Engineer: The target is an AlpA family transcriptional regulator from Pseudomonadota, possibly just one domain of it: MPNIPKTGFLRVRHIIGDEKADPPIPPIIPVSRSTWYAGVKSGRYPRPVKHAGMTLWRAEDIRALIEEINRSEAA

The starting design is an 86-residue minibinder: MRLSPEQRAEAQELFDDLYMDGLMRGMSPEERERDADRNADALFELFRPNYPVISSPETFARYLRAFGAAVASEDPDIFIDLLEAQ

Predicted starting complex, target first:
Amino acid sequence: MPNIPKTGFLRVRHIIGDEKADPPIPPIIPVSRSTWYAGVKSGRYPRPVKHAGMTLWRAEDIRALIEEINRSEAA
Amino acid sequence: MRLSPEQRAEAQELFDDLYMDGLMRGMSPEERERDADRNADALFELFRPNYPVISSPETFARYLRAFGAAVASEDPDIFIDLLEAQ
Repeated sequence: MPNIPKTGFLRVRHIIGDEKADPPIPPIIPVSRSTWYAGVKSGRYPRPVKHAGMTLWRAEDIRALIEEINRSEAA
Repeated sequence: MRLSPEQRAEAQELFDDLYMDGLMRGMSPEERERDADRNADALFELFRPNYPVISSPETFARYLRAFGAAVASEDPDIFIDLLEAQ
């Protein structure tokens, strides 16, 4: 299970994973980078916050997204 | 041309930060073109410690154009694919 802090923040590369990283980064939300950005643009995925020029996602928003995806797969 | 794992992650994060900044601001194409110079400075600083990664001015210019194209078309894969194909 990926280590997602309850109140921490995540970068895109940790959200979508990166099989080519060293060590490899397992995905939390297994979509392509282009799919992730399209979803952020459309509102399907949560909007990031900006801090010191960094683009970050709140861990709780990512957890909520996981739960929503899991409900969809049950259908 | 090979990126170190650290350089690769930094390049991805740089793209993510600059692309999302433009997206969140609703930047016009003209505004995005003006940001291209800042993007060039950031890309140069990212690769400066490993100068051979950007082996020629032509290679750097190609990366910069791919980055601009990715931003302009709202398709980050153009830039990321270039980095990964190296």

How does it sit?

Analyst: Its first helix lies along the target. Binder Glu13, Asp16 and Asp17 form salt bridges with a patch of target arginines, Arg11, Arg13 and Arg33, while binder Arg8 and Gln12 engage target Asp18. Further along, binder Tyr19, Met20, Leu23 and Met24 cover the surface around target Tyr37 and Pro48. Nothing here is measured in a lab: the structures are computed, and each effect is judged by how a prediction model rates the interface.

Engineer: The first round mutates the binder with Asp17→Leu. What happens?

Analyst: It ranks far lower than its parent, the best design so far. Asp17 pairs with target Arg11, touches Met54 and hydrogen-bonds to Thr55, including its backbone. Leucine is similar in size but can make none of those polar links, which probably explains why the model cannot place the variant reliably.

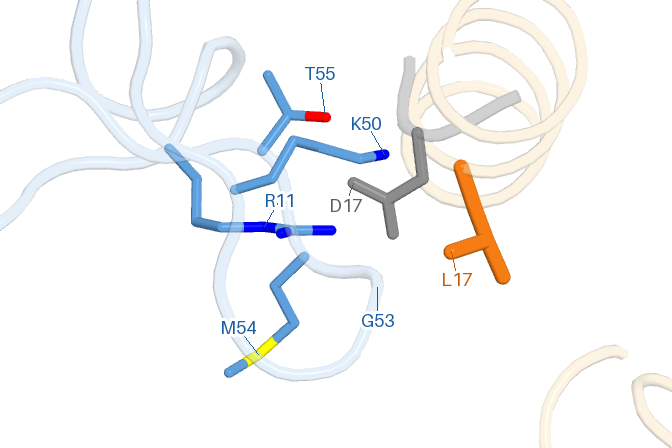
Asp17→Leu overlaid on the parent's pose near target Arg11, Met54 and Thr55, with the old side chain gray, the new one orange and target residues blue. Here and below, any dashes link polar atoms that lie close in one sampled model; a bond that most other predictions lack is treated as absent in the text.

Engineer: What about Ala9→Gln + Asp17→Leu?

Analyst: Predicted affinity is again much lower, with no dependable binding arrangement. Ala9 normally rests against target Arg13. Leu17 alone causes a similar drop, so this says little about glutamine, except that it offers no rescue.

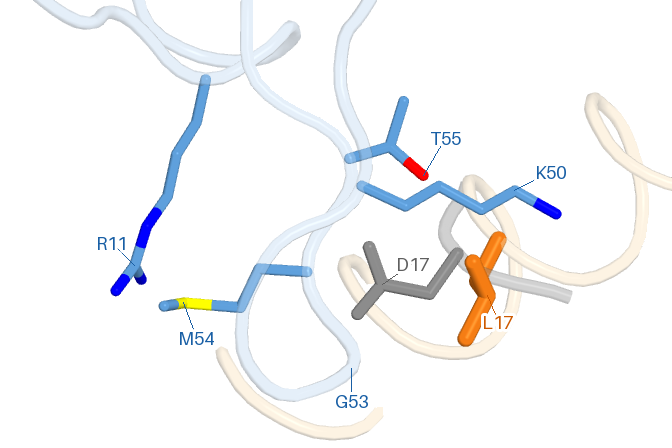
Asp17→Leu with target Arg11, Met54 and Thr55.

Engineer: And Asp21→Pro?

Analyst: That ranks far higher and becomes the parent. Asp21 only grazes target Lys50, and proline has no lasting contact. Its neighbors gain instead: binder Asp17 reaches target Gly53, Leu23 meets Tyr37, and Met24 meets Val40. Proline may bend this stretch of the first helix into a closer fit.

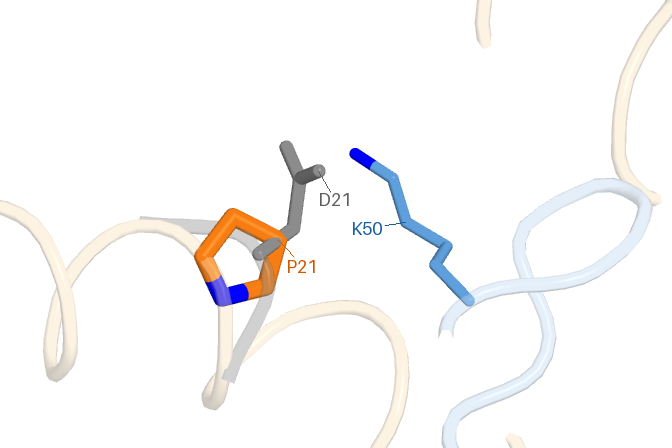
Asp21→Pro and target Lys50.

Engineer: How does Glu13→Asp + Arg32→Met fare?

Analyst: It is a better predicted binder, and both mutations carry forward. The shorter acid keeps the salt bridges to target Arg11 and Arg13, although a backbone hydrogen bond to Arg11 goes. Binder position 32, in the second helix, has no stable target contact either way. The contacts don't explain the gain, and this round cannot divide the credit.

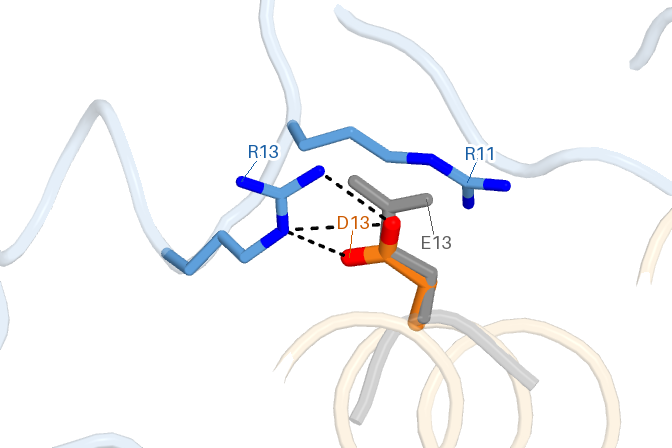
Glu13→Asp beside target Arg11 and Arg13.

Engineer: Next is Phe15→Tyr + Tyr19→Trp.

Analyst: This is expected to be a much weaker binder. Both positions lie against target Tyr37 before and after. The added hydroxyl or larger ring may fit poorly there, but the contacts show no cause, and neither mutation can be singled out.

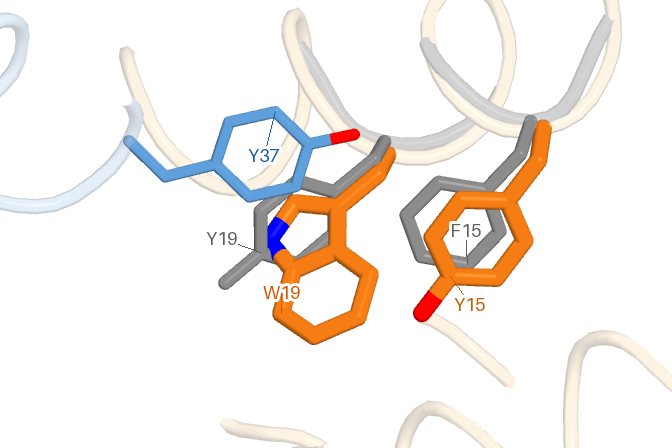
Phe15→Tyr + Tyr19→Trp around target Tyr37.

Engineer: What does Arg8→His + Met20→Asn do?

Analyst: It ranks far lower, and its placement becomes uncertain. In the parent, Arg8 pairs with target Asp18 and touches Lys20, while Met20 nestles among target Tyr37, Pro48, Thr55 and Trp57. Histidine is shorter and mostly uncharged, and asparagine is too polar to stand in well for methionine. Either could be responsible.

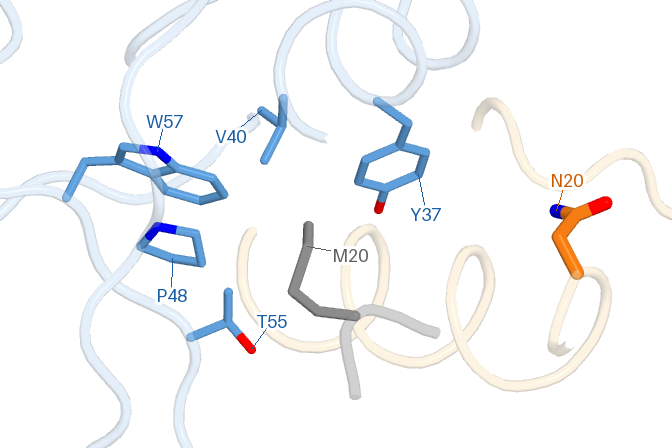
Met20→Asn superimposed on the parent's pose, with target Tyr37, Val40, Pro48, Thr55 and Trp57.

Engineer: And Ala9→Asp?

Analyst: Predicted affinity is about the same, so alanine stays. Aspartate still touches target Arg13 but also comes near the like-charged target Asp18. Attraction and repulsion may roughly cancel.

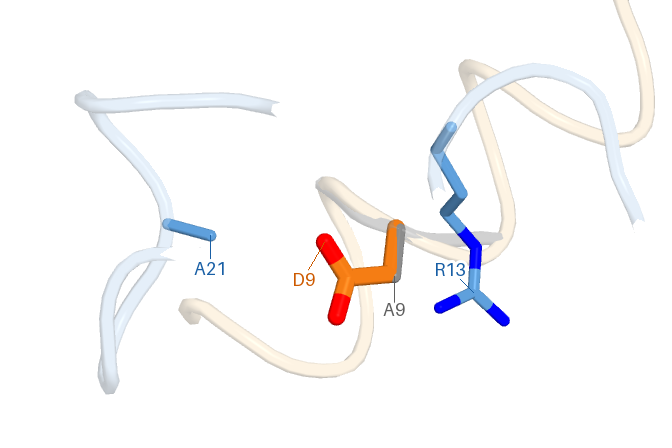
Ala9→Asp near target Arg13 and Ala21.

Engineer: What if position 13 goes back, with Asp13→Glu?

Analyst: The result is a far poorer predicted binder. Glutamate touches both arginines but keeps its salt bridge only to target Arg13. Binder Pro5 and Arg8 lose their contacts with target Asp22 and Lys20, while Gln12 gains target Arg33 and Asp77 gains Ser34. The extra length seems to shift the fit. Since Met32 is still present, this points to Asp13 as important to the earlier paired gain.

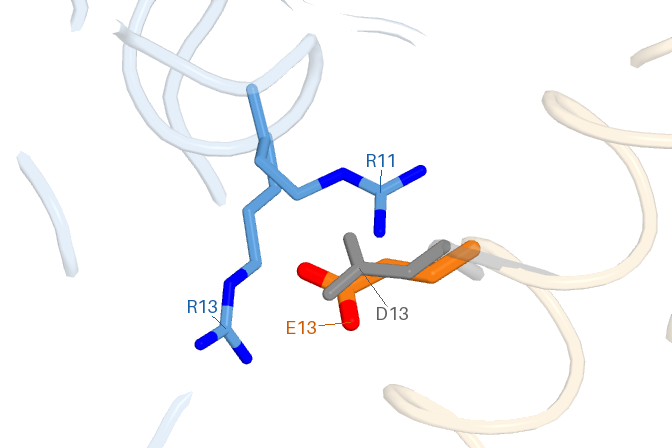
Asp13→Glu with target Arg11 and Arg13.

Engineer: And Asp13→Arg?

Analyst: It ranks far lower, and the model finds no convincing way to dock it. A positive side chain replaces the acid that pairs with target Arg11 and Arg13, so repulsion is the likely cause.

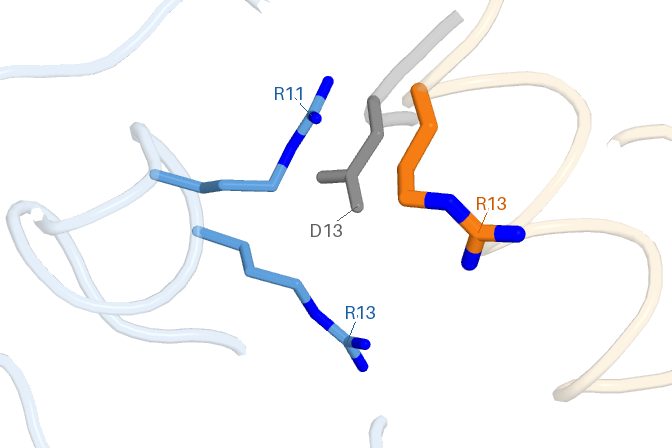
Asp13→Arg alongside target Arg11 and Arg13.

Engineer: How about Gln12→Tyr + Leu46→Gly?

Analyst: Predicted affinity is lower. Tyr12 leans on target Arg33, giving up glutamine's hydrogen bond to target Asp18. In the second helix, Gly46 loses leucine's contact with target Gly53, and binder Phe47 loses it too. New hydrogen bonds from binder Asp16 to target Thr55 and binder Asp77 to target Ser34 apparently don't compensate. Either mutation could carry the cost.

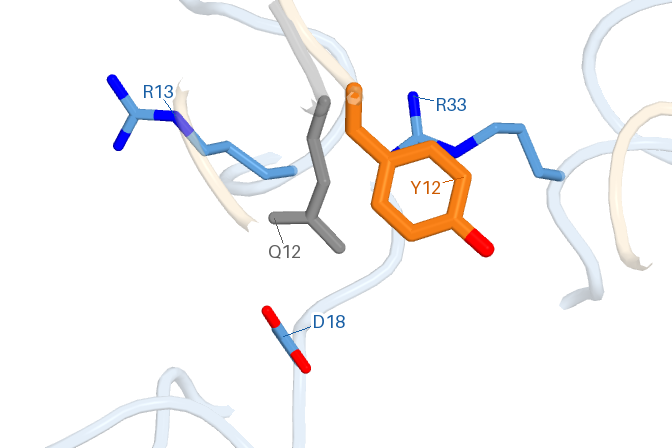
Gln12→Tyr among target Arg13, Asp18 and Arg33.

Engineer: What comes of Ile78→Pro?

Analyst: It ranks higher and is the new parent. Neither residue makes a persistent target contact, and the only interface change is that binder Arg8 leaves target Lys20. Proline might steady the start of the fourth helix, but the contacts don't account for the gain.

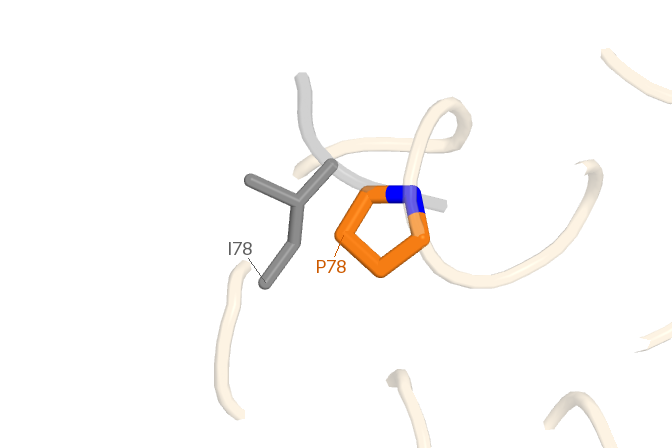
Ile78→Pro, with no target residue near enough to show.

Engineer: And Met20→Pro?

Analyst: A much weaker binder is expected, with no trustworthy placement. Met20 spans target Tyr37, Val40, Pro48, Thr55 and Trp57. Proline probably lacks the reach to fill that space, and directly before binder Pro21 it may also distort the helix.

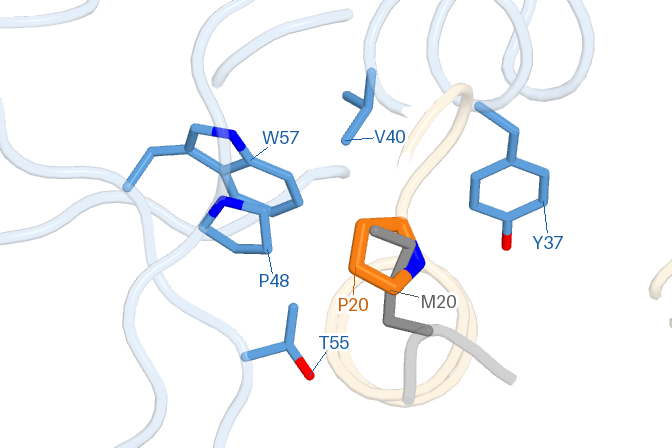
Met20→Pro set onto the parent's pose, with target Tyr37, Val40, Pro48, Thr55 and Trp57.

Engineer: What about Asn50→Tyr?

Analyst: That ranks far lower. Asn50, in the second helix, just brushes target Ala52 and Met54, and tyrosine finds no regular partner. Binder Leu46 and Phe47 lose their hold on the target's Ala52–Gly53 loop, although binder Arg8 and Glu74 gain contacts with target Lys20 and Ser34. The bulky ring may push this helix away from the loop.

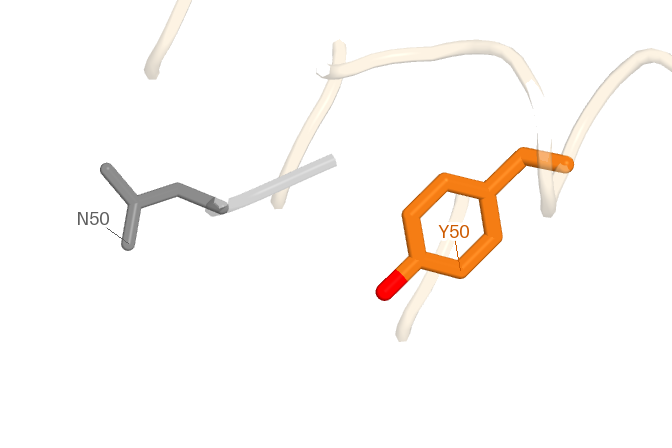
Asn50→Tyr with the old binder overlaid on the new pose and no target residue in drawing range.

Engineer: Does Ala9→Asp behave differently now that the parent has Pro78?

Analyst: Its rank is again essentially level with the parent's, and it isn't kept. This time Asp9 forms a salt bridge with target Arg13, and binder Gln12 hydrogen-bonds to target Arg33. The nearby target Asp18 may still offset those additions.

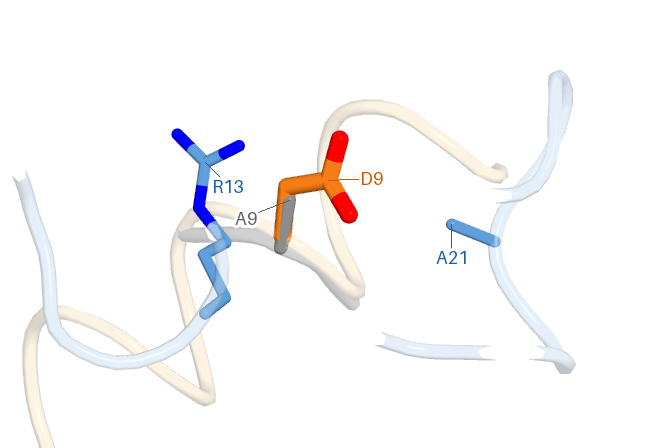
Ala9→Asp shown with target Arg13 and Ala21.

Engineer: And Glu74→Trp?

Analyst: Predicted affinity is far lower. Glu74, in a binder loop, lies against target Tyr37, whereas tryptophan only skims target Ser34. The large ring may not fit where glutamate does, and losing a negative charge could also matter against this arginine-rich face.

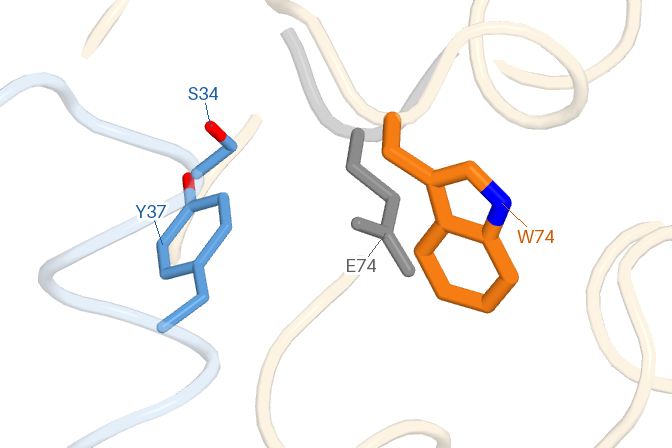
Glu74→Trp near target Ser34 and Tyr37.

Engineer: How does Leu46→Glu do?

Analyst: It ranks about the same, so leucine remains. Glutamate keeps the contacts with target Ala52 and Gly53, adding a salt bridge to Lys50 and a hydrogen bond to the Gly53 backbone. Binder Asn50 also bonds to the backbone of target Ala52. These links may only repay the cost of taking polar groups out of water.

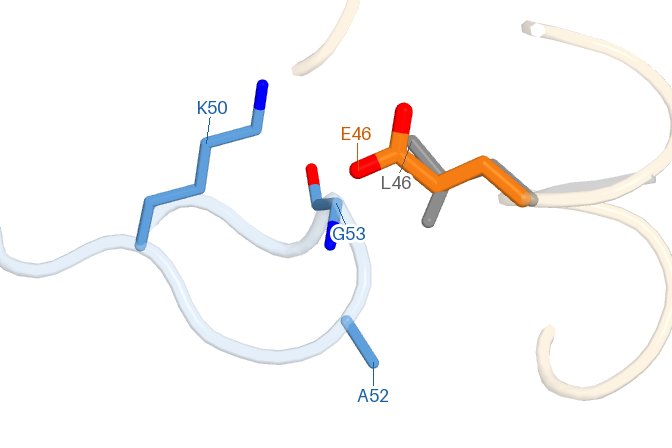
Leu46→Glu beside target Lys50, Ala52 and Gly53.

Engineer: What about Asp17→Gln?

Analyst: It is a poorer predicted binder. Glutamine keeps the contact with target Met54 and the hydrogen bond to the Thr55 backbone, but loses the other Thr55 bond and the Arg11 salt bridge. Binder Pro5, Gln12 and Asp13 also shed contacts, while Met24, Phe47 and Tyr51 gain some. The drop is milder than leucine's on the starting design, suggesting that polarity preserves part of aspartate's role.

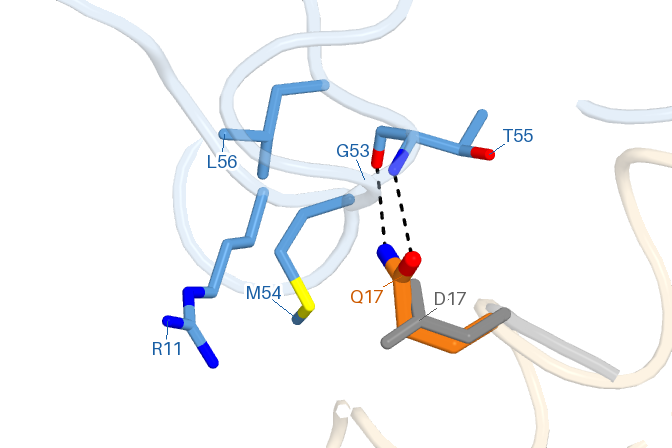
Asp17→Gln with target Arg11, Met54 and Thr55.

Engineer: And Asp13→Gly?

Analyst: This ranks lower. Both salt bridges vanish, leaving a backbone hydrogen bond to target Arg11, while binder Arg8 and Asp17 pick up target Lys20 and Gly53. Glycine costs less than glutamate or arginine did on an earlier parent, so charge alone cannot be the explanation. A long side chain here may be more disruptive than none.

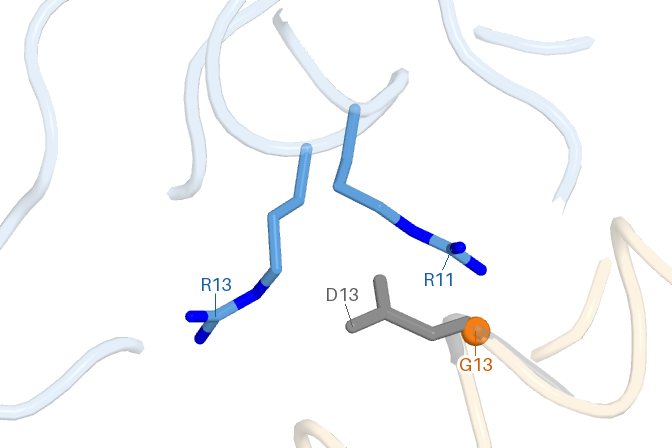
Asp13→Gly next to target Arg11 and Arg13.

Engineer: Which design comes out on top?

Analyst: The one with Glu13→Asp + Asp21→Pro + Arg32→Met + Ile78→Pro. It ranks far higher than the start, and its predicted interface is confident. Its sequence is: MRLSPEQRAEAQDLFDDLYMPGLMRGMSPEEMERDADRNADALFELFRPNYPVISSPETFARYLRAFGAAVASEDPDPFIDLLEAQ

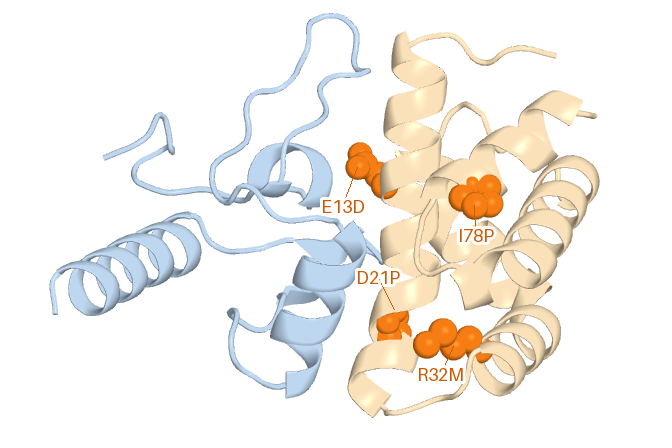
The whole final complex, with the target pale blue, the binder pale orange and side chains that differ from the start as orange spheres.

Engineer: So what does this target want from a binder?

Analyst: The predictions favor short acids facing its arginines: binder Asp13 against target Arg11 and Arg13, and binder Asp17 against target Arg11 and Thr55. Binder Asp16, never varied, links target Arg33 and Tyr37. They also favor a long nonpolar side chain at binder position 20, reaching target Tyr37, Val40 and Trp57. Binder Phe15, Tyr19 and Glu74 surround Tyr37, and Arg8 and Gln12 hold target Asp18, though of these only Glu74 is tested alone. Proline helps the ranking at binder positions 21 and 78, apparently indirectly.

On the binder, the predictions argue against length or positive charge at 13, loss of the acid at 17, proline at 20, and bulky rings at 50 or 74. Extra acids at 9 or 46 are tolerated but bring no predicted gain, even when they add a salt bridge.